The target is an anti-sigma factor antagonist from Streptomyces: MSPSYAHAHTYRTRTCTVVEFHGEVDLDGIVEIGRQLDLATAPAAPAVVIDLSPATFVDCSGLSLLCRARRRVGERGGRLRLVCADRRVLRTLRASGLIDAFAPVPTVGEALGGLGPES

The starting binder is an antibody Fv: VH: EVQLVESGGGLVKPGGSLRLSCAASGFTFDYYQDHWVRQAPGKGLEWVSSIIWDGLFIYYADSVKGRFTISRDNSGNSLFLQMNSLRVEDTAVYYCARGAYRYVSPGTTSFSFNWGQGTLVTVSS VL: QSVLTQTPSASGTPGQRVTISCSGSRSNIGGLRLYWFQQFPGAAPQLLIYRASKRASGVPARFSGSKSDTSASLAISGLRSEDEAHYYCAAWDSSLNRLVFGGGTKVTVL

Predicted complex (target, then binder):
Amino acid sequence: MSPSYAHAHTYRTRTCTVVEFHGEVDLDGIVEIGRQLDLATAPAAPAVVIDLSPATFVDCSGLSLLCRARRRVGERGGRLRLVCADRRVLRTLRASGLIDAFAPVPTVGEALGGLGPES
Amino acid sequence: EVQLVESGGGLVKPGGSLRLSCAASGFTFDYYQDHWVRQAPGKGLEWVSSIIWDGLFIYYADSVKGRFTISRDNSGNSLFLQMNSLRVEDTAVYYCARGAYRYVSPGTTSFSFNWGQGTLVTVSS
Amino acid sequence: QSVLTQTPSASGTPGQRVTISCSGSRSNIGGLRLYWFQQFPGAAPQLLIYRASKRASGVPARFSGSKSDTSASLAISGLRSEDEAHYYCAAWDSSLNRLVFGGGTKVTVL
């Protein structure tokens, strides 16, 4: 497994903003990803999907960014979904007590379906 | 100018306590990890503890777990190490250190890893 | 005992190239957070190299670093008397969730 620099790729759908995490997400990659998450969560009532599928690794720094994004979305009356299928990243979320807070789904398609009206 | 300055070291008997402080100034960084690292006389560097910028993740070396507590204030301008149940083998110079990234421009960041001058802790009868 | 293994010493004459090695594992050296620190006697360590190969601000180009999945190297070309110091490799270990250090290498300039 070769390390790669972390970066974010952000795109919009009709209903939300998707922020993809790429590479090994640790302290060295946090600034760029954090900036894109802050932009995605800045509007009123933001609808955001964080997609961890392209990430090969996420450490405590990356988890802190997820928590920041969730807090910002909550403060602004928005909605956030997390996409994660990687067993290692899911184990990290579970060990950190974050699995229930994020309730990750395995695909972007499931996340987009979940951002619709609750009722 | 980025600067870290430790204080609070001194002589203490085994079983005693000390509280170390580290004052941080000149930092304009968005993301950082703080560390306490110690160096026994004539020996190498030994990691003691780390705390992430938001305080959500804290880690300790096995040799100090349960005896030492790392903390910081909400501003990130002060880092602390509460050391209880001190032992002779805890004798060392204690450094605080901060690894941090600063935004420069889109797609460009700078990195620093700064150390304080150290504060000596001597645990002796 | 150090998680990262360094040879304890290296030496050279002015102008020579000295190489310091650091051995570890994929969970530490294999990651992105790999550093080299320089420490002069009586002083705090200073960052020399980060991300295995990037020089910190103000570090001369004669210092260079490289790595594989389990080992790292620091090279000092054009050795000078002011390079006499201890050199430590360090990395964040993603399995142990800690900053790990090598035992240090004392570089002597003959």

The site has two kinds of surface. The heavy chain covers a largely nonpolar patch that includes target L27, I30, V31 and the helix from C60 to C67. The light chain faces loops carrying the target's acidic E24, D26, D28 and D59 and aromatic Y5 and F57. Numbering is sequential along each chain. All structures and outcomes here come from computational prediction, and none is confirmed by experiment. Each trial is compared with the parent, the best design so far.

What does heavy Y32S/G99L do? Both original residues, in CDR-H1 and CDR-H3 respectively, only graze target L27.

Prediction: Computed binding goes down, and the model cannot place the antibody with confidence. Losing a ring or crowding a glycine position may disturb the loops, but the two effects cannot be separated.

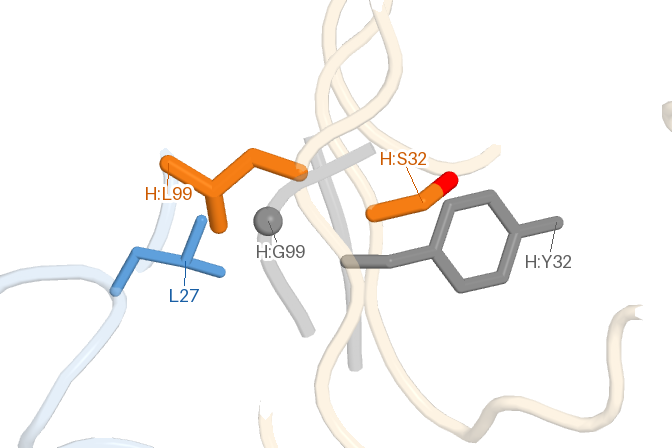
Heavy Y32S/G99L near target L27, with old side chains in gray, new ones in orange and target residues in blue. Each close-up shows one of several predicted models, with close polar atoms joined by dashes; a bond that most other predictions lack is treated as absent in the text.

How does heavy Y101K fare with light Y35F? Heavy Y101, in CDR-H3, rests against target L27, D28 and V31, while light Y35, in CDR-L1, brushes D28.

Prediction: The pair underperforms in silico and yields no reliable pose. Lysine might complement target D28, but it is probably a poor partner for the leucine and valine nearby. The lost light-chain hydroxyl could also matter.

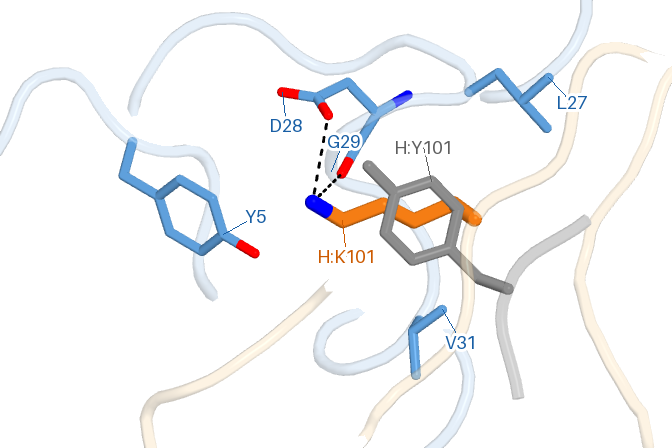
Heavy Y101K with target Y5, L27, D28, G29 and V31.

What about heavy R102T/F111Y? Neither CDR-H3 residue makes lasting contact with the target.

Prediction: Computed binding is about the same, and the parent stays. Heavy Y111 just reaches target D28, and heavy T102 remains out of contact. Heavy Q33 loses target L27 and S61, and heavy Y103 loses target V31, at no evident net cost.

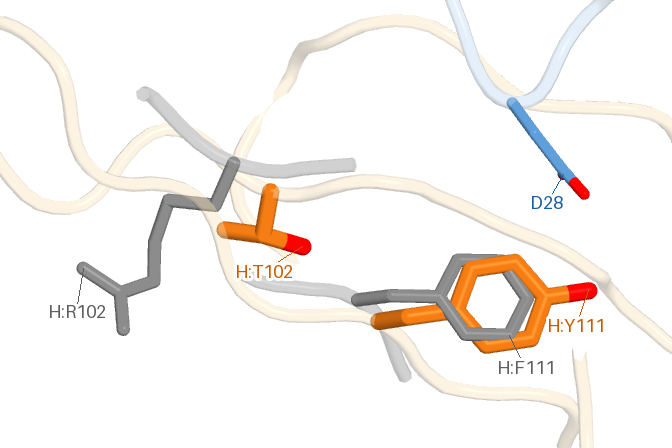
Heavy R102T/F111Y with target D28.

What happens with light L32Y alone? This CDR-L1 leucine lies against target P3 and E24.

Prediction: The substitution is predicted to weaken binding. No dependable complex emerges, so the cause is uncertain, though the larger, stiffer ring may fit poorly beside the target's N-terminus.

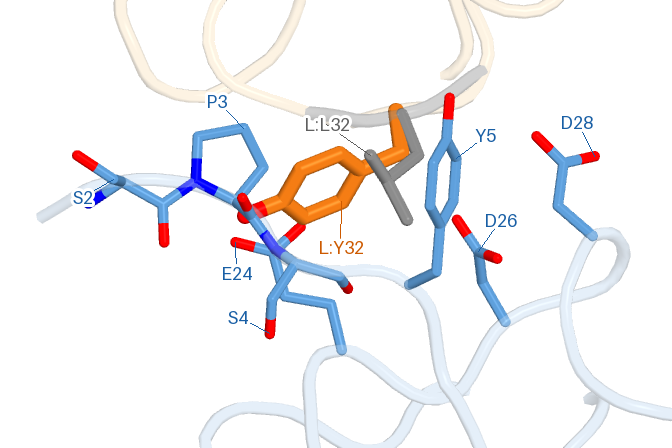
Light L32Y laid onto the parent's pose, near target P3, Y5 and E24.

How do heavy D54Q and light S94W affect the interface? The CDR-H2 aspartate hydrogen-bonds to target S64, and the CDR-L3 serine touches target F57.

Prediction: Modelled affinity falls, and the pose becomes uncertain. Glutamine may be too long to preserve the hydrogen bond, or tryptophan too bulky for the serine's space.

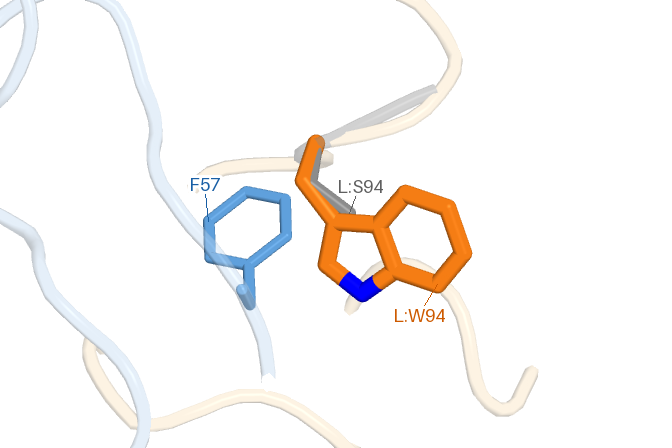
Light S94W laid onto the parent's pose, beside target F57.

What comes of heavy Y101L with light L32D? The tyrosine covers target L27, D28 and V31, and the light-chain leucine meets target P3 and E24.

Prediction: Computed binding goes down, with no trustworthy pose. An aspartate near target E24 could be repelled, so this result cannot tell us how leucine alone would do at heavy 101.

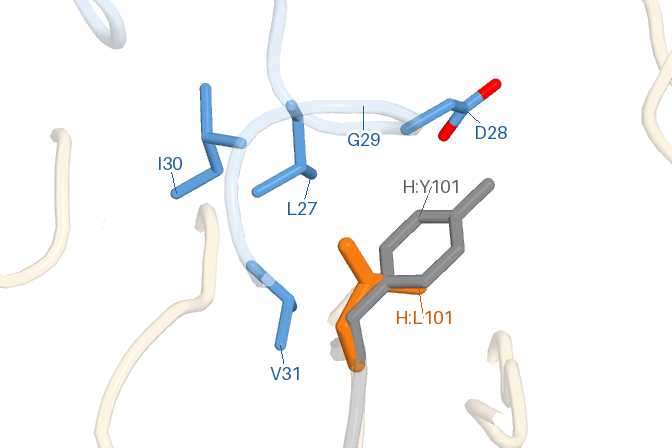
Heavy Y101L with target residues L27 through V31.

And heavy Y101I by itself? It replaces the same ring over target L27, D28 and V31.

Prediction: Modelled affinity rises sharply, and this design becomes the parent. Isoleucine keeps those contacts, while heavy F111 now packs against target D28 and light R51 adds a salt bridge to target D26. A compact, branched hydrophobe may cover the patch while letting its neighbors approach. Lysine and leucine each came with another substitution, so neither offers a clean comparison.

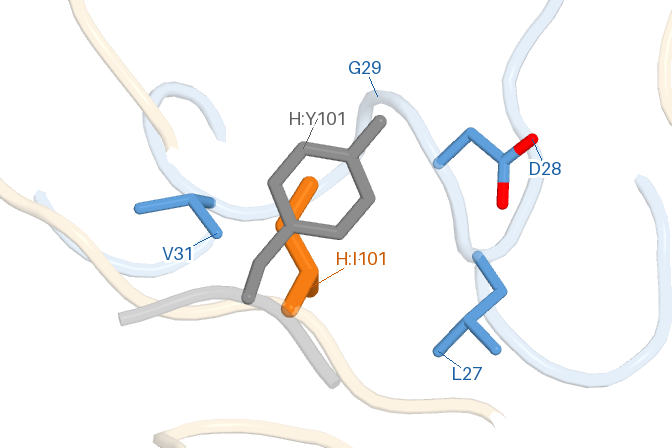
Heavy Y101I with target L27, D28, G29 and V31.

What is the effect of heavy D30G/F111H? Heavy D30, in CDR-H1, skims target V31, and heavy F111 leans on target D28.

Prediction: The variant underperforms badly in silico and cannot be placed reliably. Glycine may loosen its loop, or histidine may pack less well than phenylalanine. Tyrosine's earlier tolerance at heavy 111 suggests that added polarity alone need not be harmful.

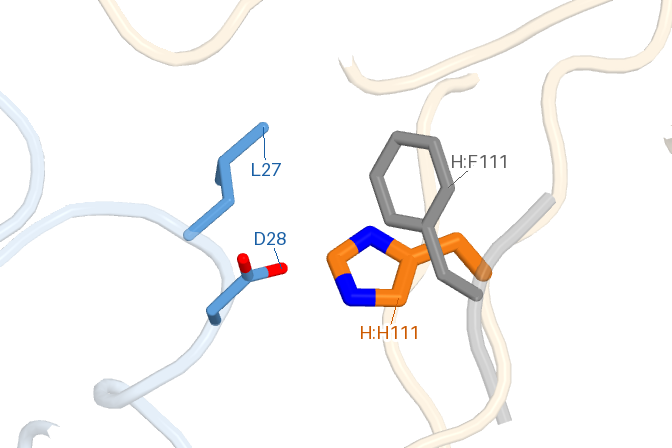
Heavy F111H beside target L27 and D28.

Where does light L32V/R51N lead? Light L32 touches target E24, and light R51, in CDR-L2, forms salt bridges with target D26 and D28.

Prediction: Computed binding goes down steeply. Valine still touches target E24 and adds a backbone hydrogen bond. Asparagine packs against and hydrogen-bonds to target D28, but the salt bridges are gone and it has no link to D26. Its short reach may be the problem, although valine could share the blame.

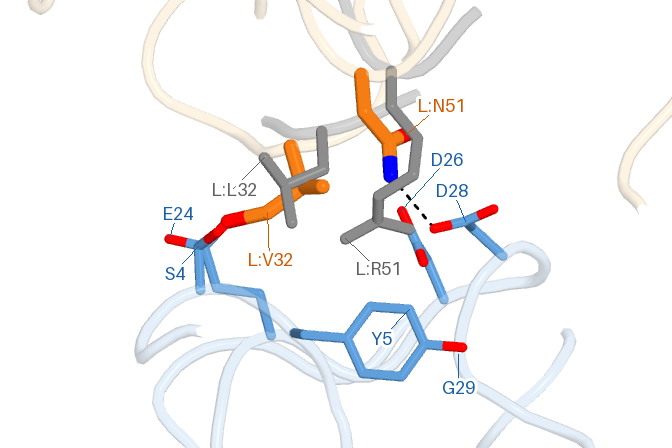
Light L32V/R51N with target Y5, E24, D26 and D28.

What if heavy F111L accompanies light R33Y? The phenylalanine contacts target D28, while the CDR-L1 arginine lies along target D26 and pairs with D59.

Prediction: Together they are predicted to weaken binding greatly, leaving no credible pose. Removing a positive charge from this acidic surface is a plausible cause, as is losing the heavy-chain ring.

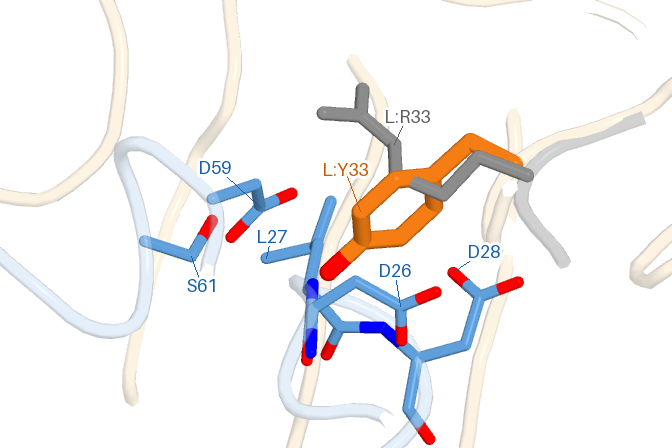
Light R33Y laid onto the parent's pose, with target D26, L27, D28, D59 and S61.

How does heavy Y103E do alongside light G31R? The CDR-H3 tyrosine sits on target V31 and R35, and the CDR-L1 glycine hardly reaches target E24.

Prediction: Computed binding goes up, and both substitutions carry forward. Light R31 forms a salt bridge with target E24 and lies against target F57. Heavy E103 has no stable contact, heavy I52 gains target S61, and heavy Q33 loses target L27 and S61. The arginine looks like the main contributor, but it is not tested alone.

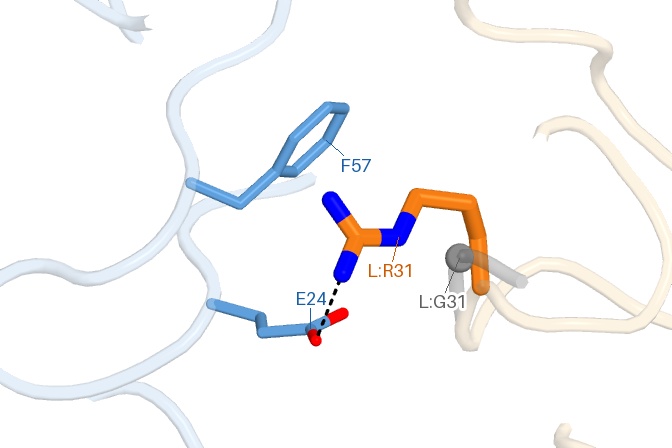
Light G31R with target E24 and F57.

What follows from heavy F57L with light S94N? Heavy F57, in CDR-H2, covers target C60, L63 and S64, while light S94 touches the target's own F57.

Prediction: Modelled affinity falls a long way. Leucine trades target C60 for L98, and asparagine keeps the serine's contact. Heavy D54 swaps its hydrogen bond to target S64 for a salt bridge to R71, and heavy I52 and F111 lose contacts. Despite gains elsewhere, the rearrangement suggests a poorer seat on the helix.

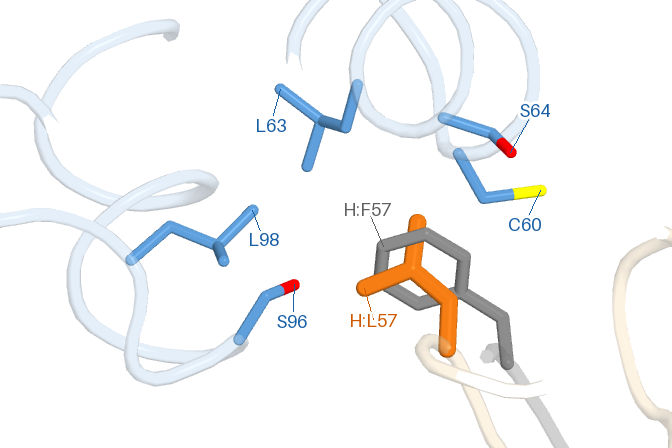
Heavy F57L with target C60, L63, S64, S96 and L98.

What does heavy L56V/A100H change? The CDR-H2 leucine presses on target C67, and the CDR-H3 alanine grazes target L27.

Prediction: This pair underperforms the parent in silico. The shorter valine scarcely reaches target C67, and histidine still only grazes L27, so packing seems to be lost without compensation.

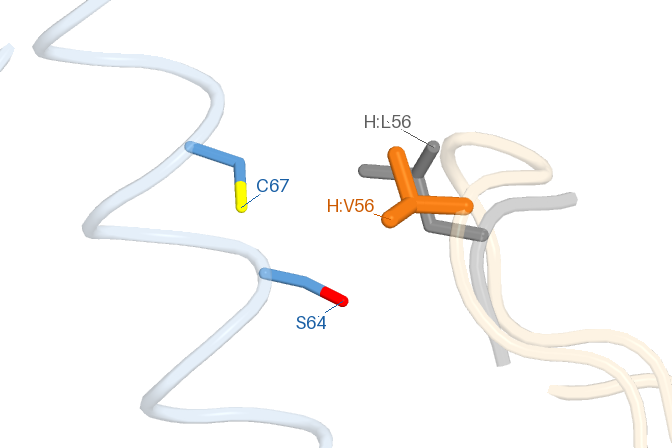
Heavy L56V beside target S64 and C67.

How about heavy F29Y with light R51H? Heavy F29, in CDR-H1, has no regular target contact. Light R51 touches target Y5 and forms salt bridges with D26 and D28.

Prediction: The combination is predicted to strengthen binding and becomes the parent. Histidine packs against target Y5 and D28, with a backbone hydrogen bond to Y5 and a hydrogen bond to D26. Light Y35 now hydrogen-bonds to target D28, and heavy E103 reaches target V31. Unlike asparagine, histidine retains a link to target D26, which may help offset the lost salt bridges. Heavy Y29 stays off the target but could act indirectly.

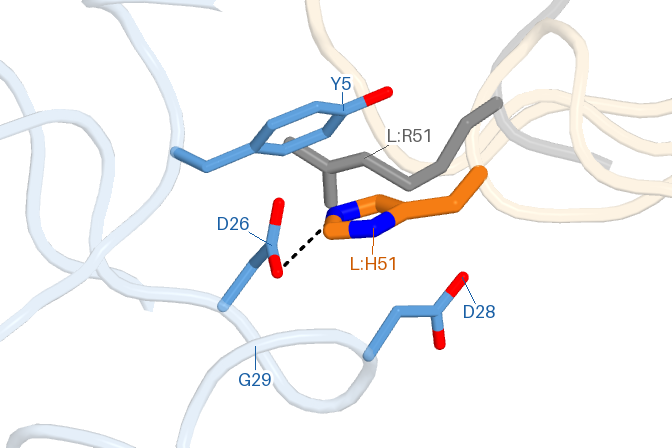
Light R51H with target Y5, D26, D28 and G29.

What does heavy Y31R do on its own? This CDR-H1 tyrosine nestles against target I30, V31 and L65.

Prediction: Modelled affinity falls. Arginine keeps only target I30 and comes close to target R68, so reduced hydrophobic packing and charge repulsion are likely causes. Light H51 also trades its hydrogen bonds to target Y5 and D26 for one to D28.

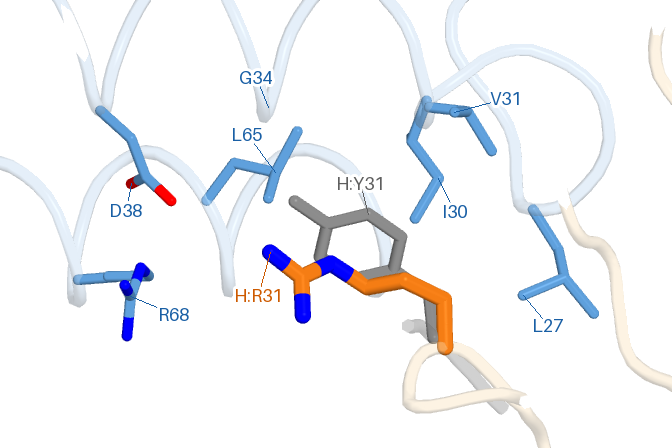
Heavy Y31R among target I30, V31, L65 and R68.

How does light R31W/S53I compare? Light R31 pairs with target E24 and touches F57, though it sits near the positive target R88. Light S53, in CDR-L2, brushes target Y5.

Prediction: Computed binding goes down sharply. Tryptophan touches target E24, F57 and R88 but cannot form the salt bridge, and isoleucine meets target P3. Light Y35 also loses its hydrogen bond to target D28. The added packing apparently fails to replace these polar interactions, though neither substitution is isolated.

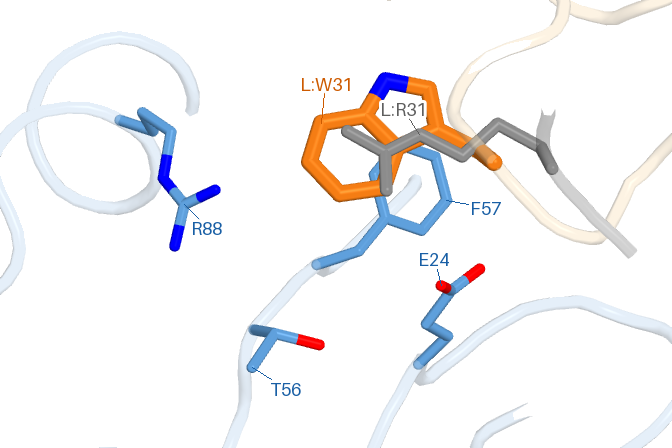
Light R31W with target E24, T56, F57 and R88.

What happens with heavy S110R? This CDR-H3 serine has no persistent contact with the target.

Prediction: Modelled affinity is essentially unchanged, and the parent is kept. Arginine finds no steady partner either, which probably explains why its charge adds nothing.

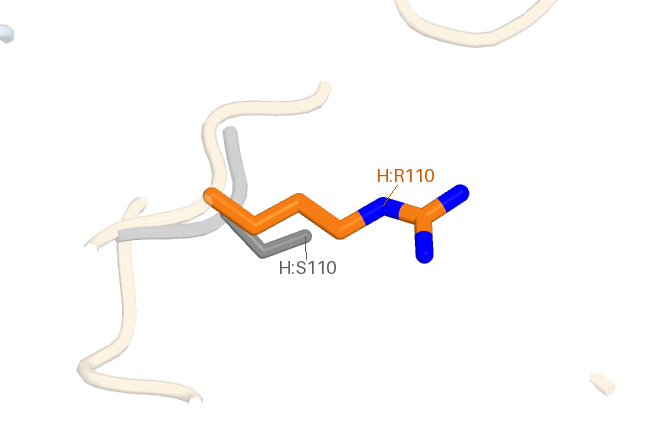
Heavy S110R, with no target residue close enough to draw.

The best design overall carries heavy F29Y/Y101I/Y103E and light G31R/R51H. It far outperforms the start in silico, and its interface is predicted with confidence. In that model, heavy E103 also forms a salt bridge with target R35.

Its sequence is: VH: EVQLVESGGGLVKPGGSLRLSCAASGFTYDYYQDHWVRQAPGKGLEWVSSIIWDGLFIYYADSVKGRFTISRDNSGNSLFLQMNSLRVEDTAVYYCARGAIREVSPGTTSFSFNWGQGTLVTVSS VL: QSVLTQTPSASGTPGQRVTISCSGSRSNIGRLRLYWFQQFPGAAPQLLIYHASKRASGVPARFSGSKSDTSASLAISGLRSEDEAHYYCAAWDSSLNRLVFGGGTKVTVL

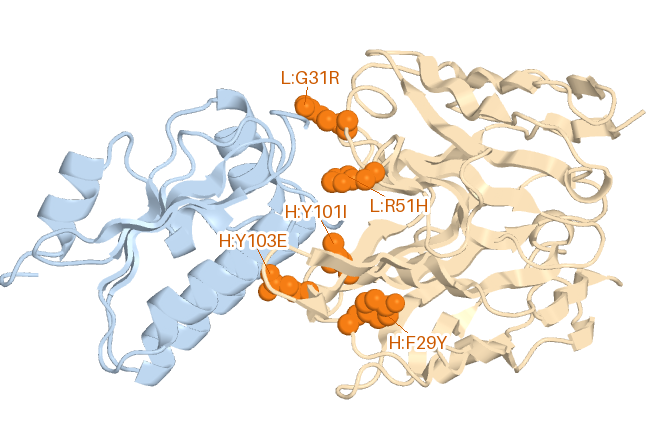
The whole final complex, with the target in pale blue, the binder in pale orange and side chains that differ from the start as orange spheres.

On this target's nonpolar patch, the predictions favor hydrophobic side chains of well-matched size. The clearest evidence is for isoleucine at heavy 101, beside target D28 and V31, and for tyrosine over arginine at heavy 31, against target I30, V31 and L65. Paired trials also support keeping heavy F57 and L56 on the target's C60 to C67 helix, heavy D54 as a hydrogen-bond partner for target S64, and heavy F111 against target D28. Heavy I52, W53 and Y59 line the same helix but are untested.

On the acidic loops, the predictions favor positive charges and hydrogen bonds that reach a specific partner: light R31 for target E24, light R33 for target D59, light H51 for target Y5 and D26, and light Y35 for target D28. These preferences are less certain because they come from paired substitutions. The predictions argue against tyrosine at light 32 and positive charge near target R68. More tentatively, they discourage placing an acid beside target E24, shrinking the CDR-H2 hydrophobes, or exchanging the CDR-L1 salt bridges for aromatic bulk.